The binder covers a mostly helical surface of a DUF7147 domain-containing protein from Bacillaceae, where aromatic side chains sit among acidic and basic ones. The starting design is an 86-residue minibinder that lays two helices against this surface.

Target sequence: MNQRVIKLGNGYADFFELMELAVTNQSRLIACFQLETLDDRISLGIVLKPAKHPSTFMPIYLCLEGFKRDSKRVHQFQEFANQEGHTLHTVAVKPLNLFYDDEQYARYLIGLLRSQRVLPPMG

Starting binder: MRVLEIDFSKREGIIRTVIKLLEEALRRGYSVLFVLYKNGKEVKRAEFRIRSEDSLFQAGKEFLKIKRIVLENGIGLYDLKVYARR

In silico complex, binder last:
Amino acid sequence: MNQRVIKLGNGYADFFELMELAVTNQSRLIACFQLETLDDRISLGIVLKPAKHPSTFMPIYLCLEGFKRDSKRVHQFQEFANQEGHTLHTVAVKPLNLFYDDEQYARYLIGLLRSQRVLPPMG
Amino acid sequence: MRVLEIDFSKREGIIRTVIKLLEEALRRGYSVLFVLYKNGKEVKRAEFRIRSEDSLFQAGKEFLKIKRIVLENGIGLYDLKVYARR
């Protein structure tokens, strides 16, 4: 199954877009996750099942490294996951700036999320 | 005073448009008022003094609740006006 990271940005509008995607696609929502770097940069993301048509990939929507651990947005995202009965996966990650480009980071992230069982195994 | 009329039949940019208004309200110290009409009759209103990240977030959450009500009950039946004022 093809899995694809879709970066939304890290502003307020991007956070609200992430929340809207999660709410309007609840039937497809597989996982909610939080990525944490050693210097406490927080990313927030969701994993959806593929849409029926025409999509054939599993989207991973991501607001990358724009949040602090104690921010309101992180707290609200955690509360959303809990209220909706989804497991919030917290995953330690290398910061984006250690990677050559976004493609290398995405491959790293997908591999890591599979190893942490945030993503389903290949298939 | 600034007024936005939200057209829910347009699927792109509505969230971004409203959140950008909330960001402007935070910078300028404005209040934001949502007024939802069904078939021309007011059915819901909510006002937020946008003074902090917390108040911006609460207003954004209210907008998403309104959007859900509209989408679940029929987009052609509703109009939303968003007012920004001191």

All structures here are computed, and the effect of each substitution is inferred from those predictions rather than measured. Each mutant is built on and compared with the template, meaning the best design so far, which changes only when a mutant is carried forward.

## Mutant 1: I15->L and E53->K

In the binder's first helix, I15 lies against target E17 and E20. In the second, E53 touches target Y12 and forms a salt bridge with target R73. With I15->L and E53->K, predicted affinity worsens, and the model cannot place the binder with confidence. Lysine probably repels target R73, but the leucine could also be responsible.

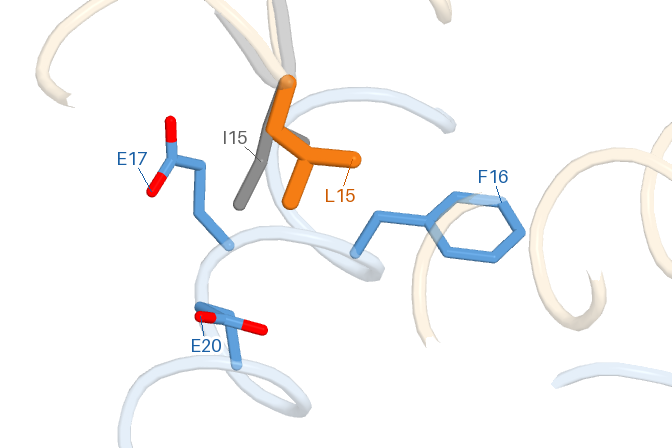
I15->L, overlaid on the template's pose near target F16, E17 and E20, with the old side chain gray, the new one orange and target residues blue. In every panel, a dashed line is a polar contact in that particular model; the discussion ignores those that don't recur across predictions.

## Mutant 2: F57->Y

Binder F57, in the second helix, nestles against target F15, F16, K72 and Q76. The F57->Y variant is predicted to be a worse binder than the template. No reliable pose emerges. Tyrosine adds only a hydroxyl, so this partly aromatic site may lack room for it or a hydrogen-bond partner.

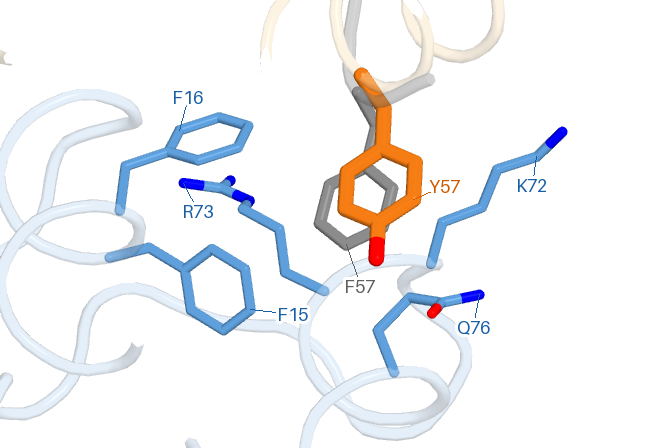
F57->Y with target F15, F16, K72, R73 and Q76.

## Mutant 3: E23->F

Binder E23, in the first helix, rests against target Y12. E23->F destabilizes the modelled complex and leaves its arrangement uncertain. Pairing two aromatic rings sounds attractive, but a rigid phenyl group may not fit where the flexible glutamate does.

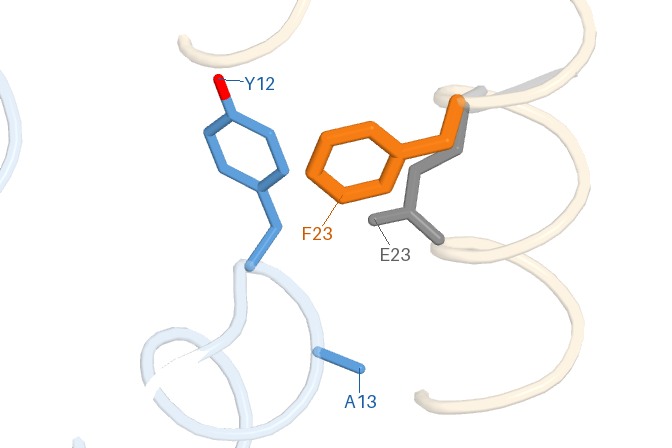
E23->F, overlaid on the template's pose beside target Y12 and A13.

## Mutant 4: E72->K and R86->G

Neither binder E72, in the second helix, nor R86, at the C terminus, keeps up any contact with the target. Once E72->K and R86->G are made, the predicted interaction is strengthened, and both are carried forward. The new residues make no steady contact either, so the contacts do not explain the gain, and neither substitution can be credited alone.

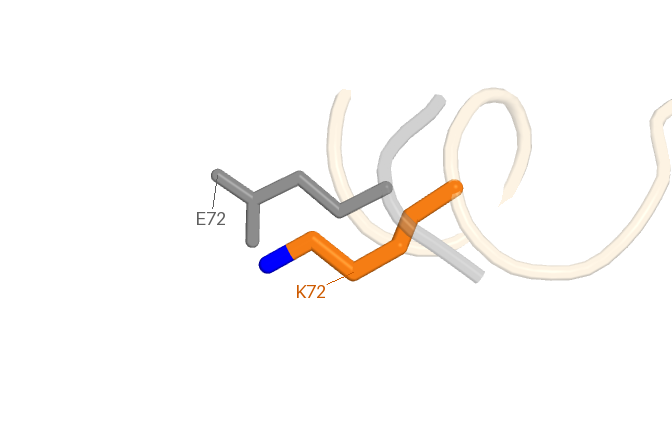
E72->K, with no target residue near enough to draw.

## Mutant 5: R68->S

In the new template, R68 of the binder's second helix forms a salt bridge with target E20. Predicted affinity falls with R68->S, and the binder has no dependable placement. Serine is short and neutral, so the loss of a long, positive side chain near an acidic patch is the likely cost.

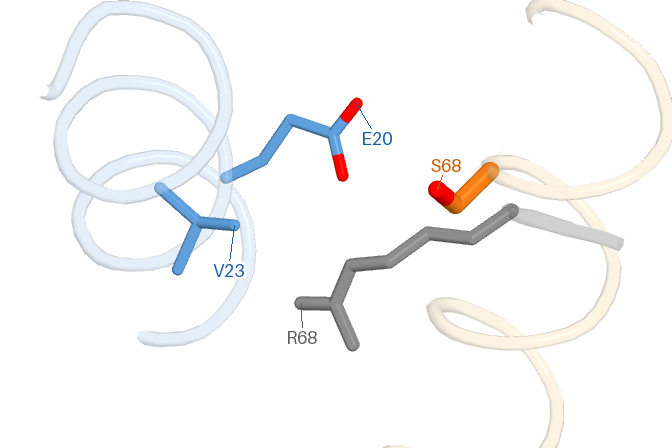
R68->S with target E20 and V23.

## Mutant 6: L64->W

Binder L64 sits in the second helix against the ring of target F16. The L64->W variant is expected to bind far worse than the template. The model finds no convincing pose. Tryptophan is hydrophobic too, but its indole is probably too bulky for the space between the helices.

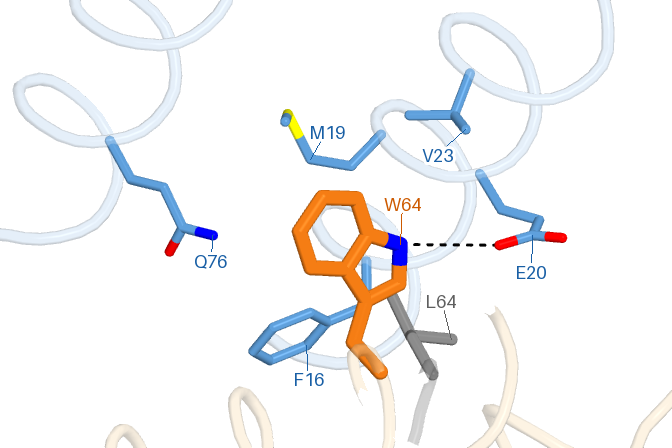
L64->W among target F16, M19, E20, V23 and Q76.

## Mutant 7: E53->S

Binder E53 now hydrogen-bonds to target Y12, as well as lying against it and pairing with target R73. E53->S greatly destabilizes the predicted complex, leaving no trustworthy pose. Serine has neither the reach nor the charge of glutamate and presumably gives up these contacts together, so it is unclear which matters most.

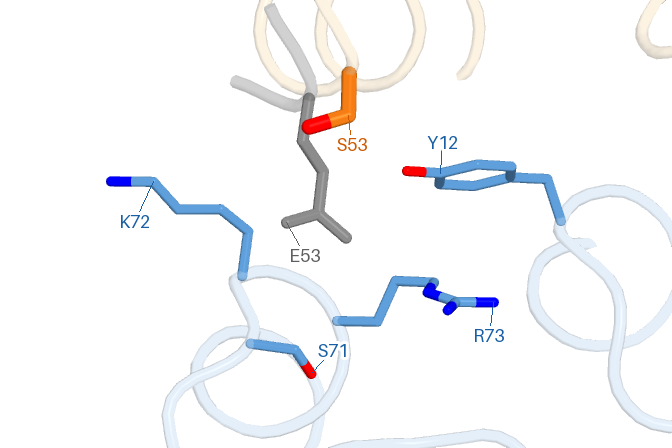
E53->S with target Y12, S71, K72 and R73.

## Mutant 8: F57->N

In this template, binder F57 contacts target F15, F16 and Q76. Once F57->N is made, the modelled interaction is severely undermined and the binder's position is unresolved. Asparagine replaces a broad nonpolar ring with a small amide. Together with the tyrosine result, this suggests that the site wants a ring without polar groups.

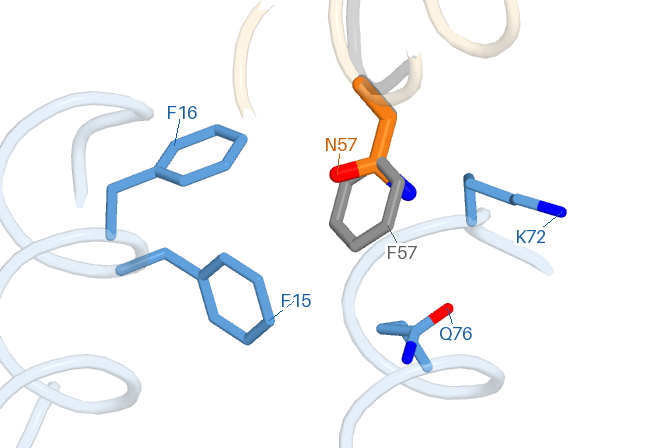
F57->N, overlaid on the template's pose near target F15, F16, K72 and Q76.

## Mutant 9: G60->V

Binder G60, in the second helix, only grazes target F16. Predicted affinity drops sharply with G60->V, and no reliable pose remains. A glycine with so little contact can look like a hole worth filling, but its lack of a side chain may be what lets the helix approach the target's ring.

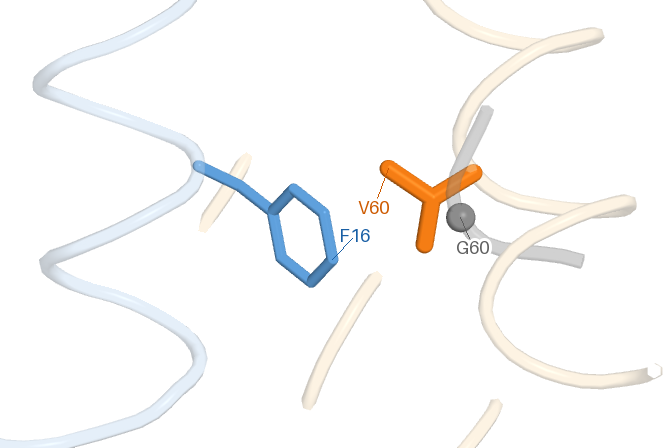
G60->V beside target F16.

## Mutant 10: I15->H and E53->W

Binder I15 touches target E17 and E20, while binder E53 engages target Y12 and R73. The variant carrying I15->H and E53->W is predicted to be a far worse binder than the template. Its placement is uncertain. Both new rings could crowd the interface, and tryptophan cannot form the salt bridge, but the two effects cannot be separated.

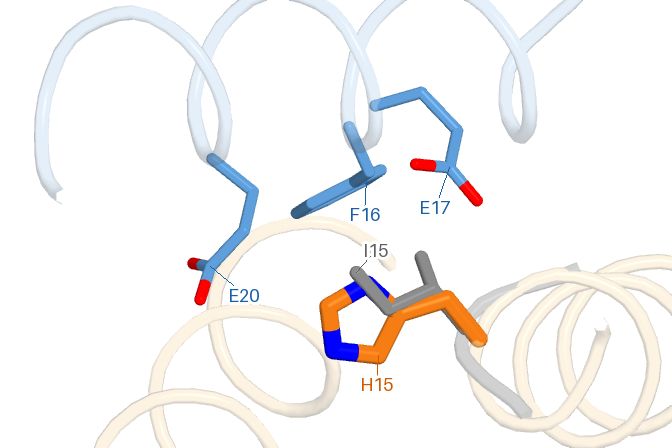
I15->H, overlaid on the template's pose near target F16, E17 and E20.

## Mutant 11: E23->V and E53->W

Binder E23 and E53 both lie against target Y12, with E53 also supplying a hydrogen bond to it and the salt bridge to target R73. Together, E23->V and E53->W strongly destabilize the computed complex, and no clear pose is found. Since even serine at binder position 53 costs a great deal, losing that glutamate could be enough, and we learn little about the valine.

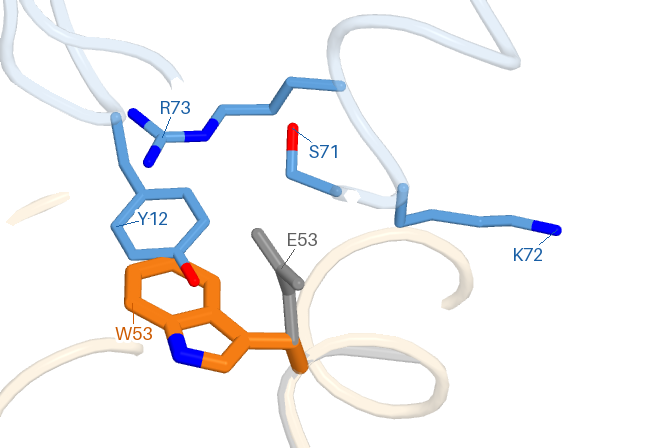
E53->W, overlaid on the template's pose near target Y12, S71, K72 and R73.

## Mutant 12: L56->A

Binder L56, in the second helix, also leans on target Y12. Once L56->A is made, the predicted interaction is much weaker, with no well-defined pose. Trimming leucine to a methyl group probably removes nonpolar cover from the tyrosine ring and may loosen the binder's own packing.

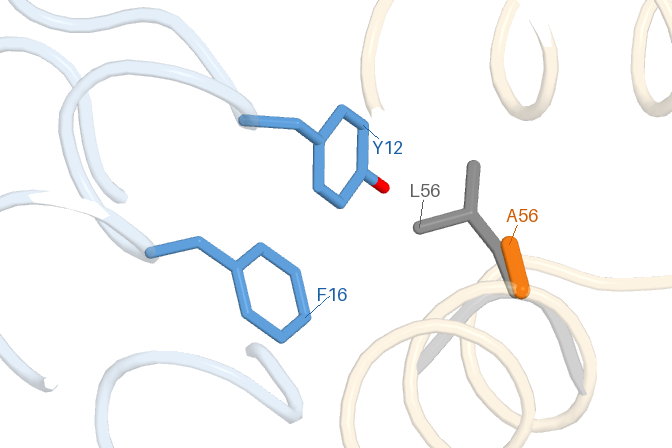
L56->A, overlaid on the template's pose beside target Y12 and F16.

## Mutant 13: I19->L

From the first helix, binder I19 contacts target Y12, A13 and F16. Predicted affinity worsens greatly with I19->L, and the model loses confidence in the pose. The two side chains are isomers, so shape is the likely issue: isoleucine branches close to the backbone, and leucine one carbon farther out.

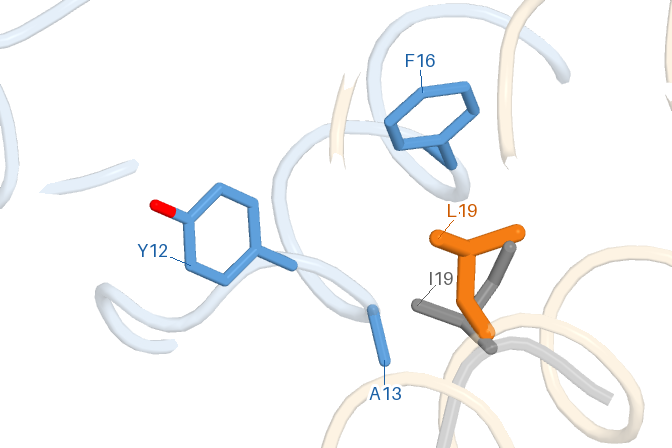
I19->L with target Y12, A13 and F16.

## Mutant 14: I15->E and E53->M

Binder I15 faces target E17 and E20, and binder E53 holds target Y12 and R73. With I15->E and E53->M, the variant is expected to bind far worse than the template. It has no credible pose. One substitution brings negative charge to two target glutamates and the other removes it beside an arginine, so either could be at fault.

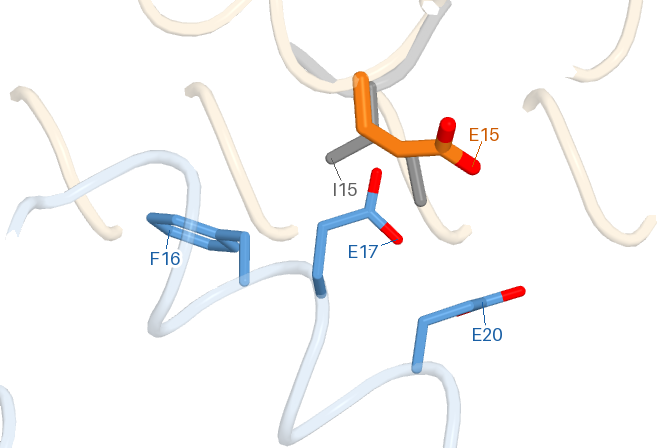
I15->E, overlaid on the template's pose near target F16, E17 and E20.

## Mutant 15: I15->A

Here only binder I15 changes, the residue lying against target E17 and E20. I15->A greatly stabilizes the predicted complex and is carried forward.

Binder A15 touches target F16 and E20, and its backbone hydrogen-bonds to that glutamate. The preceding loop joins in: binder G13 gains a backbone hydrogen bond to target E20, and binder E12 contacts target L21 and hydrogen-bonds to target N25. The smaller side chain probably lets the start of the helix settle closer, where its free backbone NH groups are natural partners for a carboxylate. The salt bridge between binder E53 and target R73 disappears, so it seems dispensable in this arrangement.

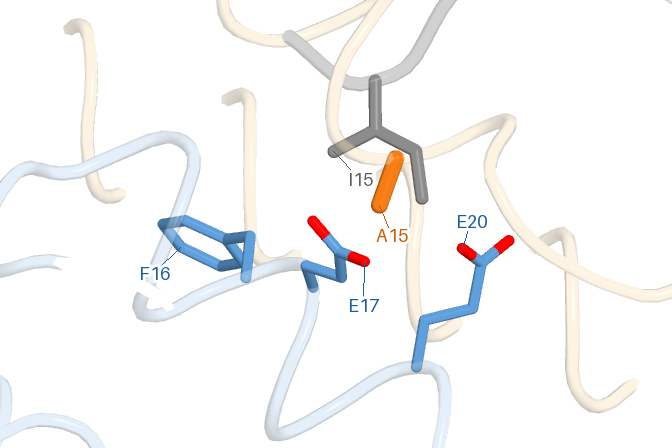
I15->A with target F16, E17 and E20.

## Mutant 16: A15->V and K67->L

Binder A15 has the contacts with target F16 and E20 just described. Binder K67, in the second helix, forms a salt bridge with target E20 and a hydrogen bond to target T24. Once A15->V and K67->L are made, the modelled interaction is undermined.

Binder V15 still touches both target residues but loses the backbone hydrogen bond, and the new contacts of binder E12 and G13 vanish. Binder L67 only brushes target E20 and T24, although binder L71 gains contact with that threonine. Valine may push the helix away again, while leucine cannot replace lysine's polar bonds. Either could account for the decline.

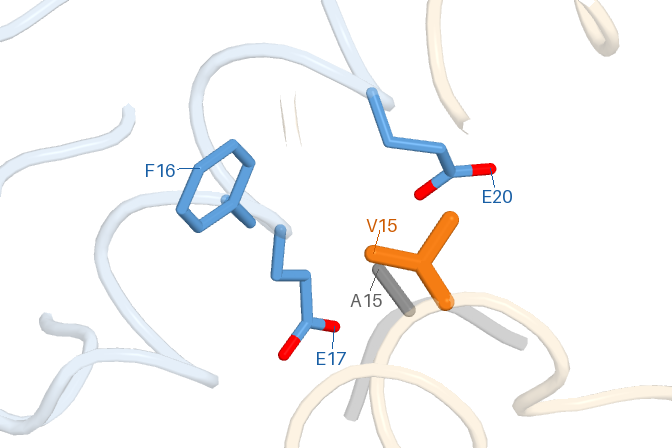
A15->V with target F16, E17 and E20.

## Mutant 17: I14->L

Binder I14, at the start of the first helix, hydrogen-bonds to target E20 through its backbone. Predicted affinity improves with I14->L, which is carried forward.

Binder L14 keeps the same bond. Meanwhile binder E12 loses its hydrogen bond to target N25, and binder K20 no longer touches target A13, so the contacts do not account for the improvement. Leucine generally suits a helix better than isoleucine and might steady this first turn.

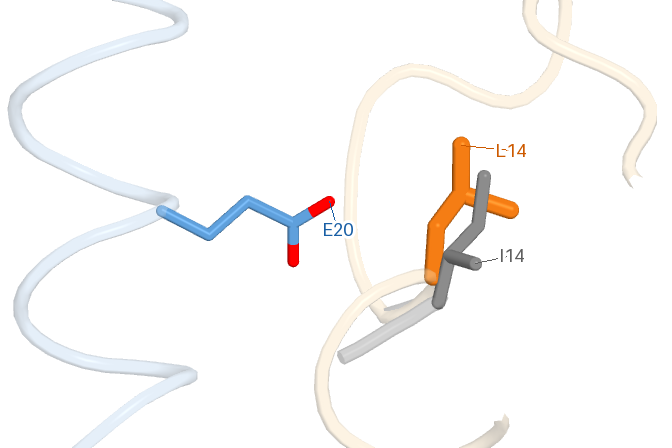
I14->L beside target E20.

## Mutant 18: R11->K

Binder R11, in the loop before the first helix, lies against target T24 and hydrogen-bonds to its backbone. The R11->K variant is predicted to bind about as well as the template, so arginine stays. Binder K11 also touches target T24, with a hydrogen bond involving backbone. Either long, basic side chain appears adequate here.

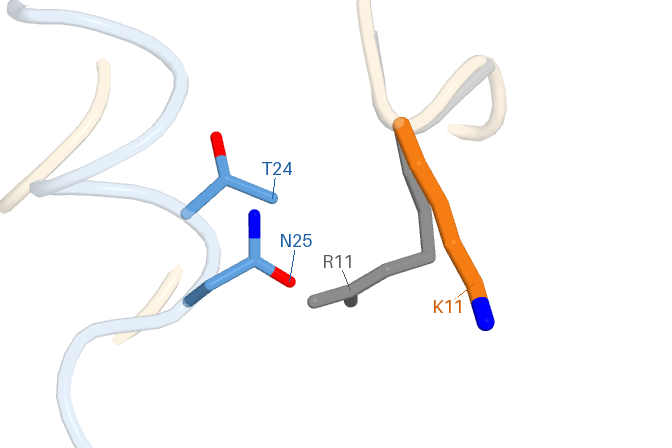
R11->K with target T24 and N25.

## Mutant 19: G60->P

Binder G60 makes only glancing contact with target F16. G60->P severely destabilizes the modelled complex, and no dependable pose is found. Like valine, proline adds bulk where there seems to be little room, and it is also likely to disrupt the middle of the helix.

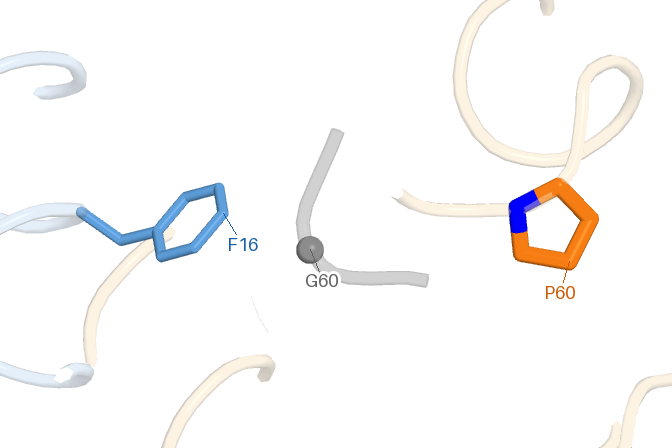
G60->P, overlaid on the template's pose beside target F16.

## The resulting design

The best design overall is mutant 17, which combines I14->L, I15->A, E72->K and R86->G. It is predicted to bind far better than the start, and its interface is modelled with confidence.

Final binder: MRVLEIDFSKREGLARTVIKLLEEALRRGYSVLFVLYKNGKEVKRAEFRIRSEDSLFQAGKEFLKIKRIVLKNGIGLYDLKVYARG

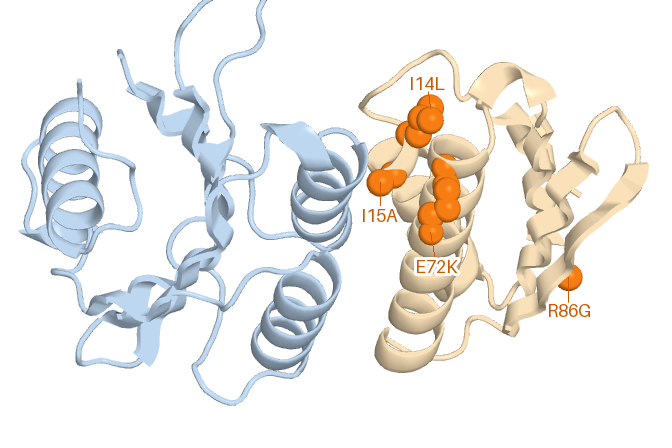
The final complex, with the target pale blue, the binder pale orange and side chains that differ from the start as orange spheres.

## What this target wants

The predictions favor closely fitted nonpolar side chains around target Y12 and F16: isoleucine at binder position 19, leucine at 56 and 64, and phenylalanine at 57, with glycine at 60 leaving room. They also favor glutamate at binder position 53, which hydrogen-bonds to target Y12.

Target E20 is the polar hub. The predictions favor a small residue at binder position 15, where alanine accompanies backbone hydrogen bonds from positions 13 to 15 to that glutamate, and they prefer leucine to isoleucine at 14. Long, basic side chains suit the edge of the site. Binder K67 reaches target E20 and T24, binder R68 reaches target V23, Q83 and E84 in the final model, and binder position 11 accepts arginine or lysine.

The changes to avoid, by these predictions, are added bulk at binder positions 60 and 64, polar groups at 57, a phenyl ring at 23, and shortening at 53, 56 or 68. Even a swap as mild as I19->L is disfavored, which suggests that exact shape matters as much as hydrophobicity around the target's aromatic rings.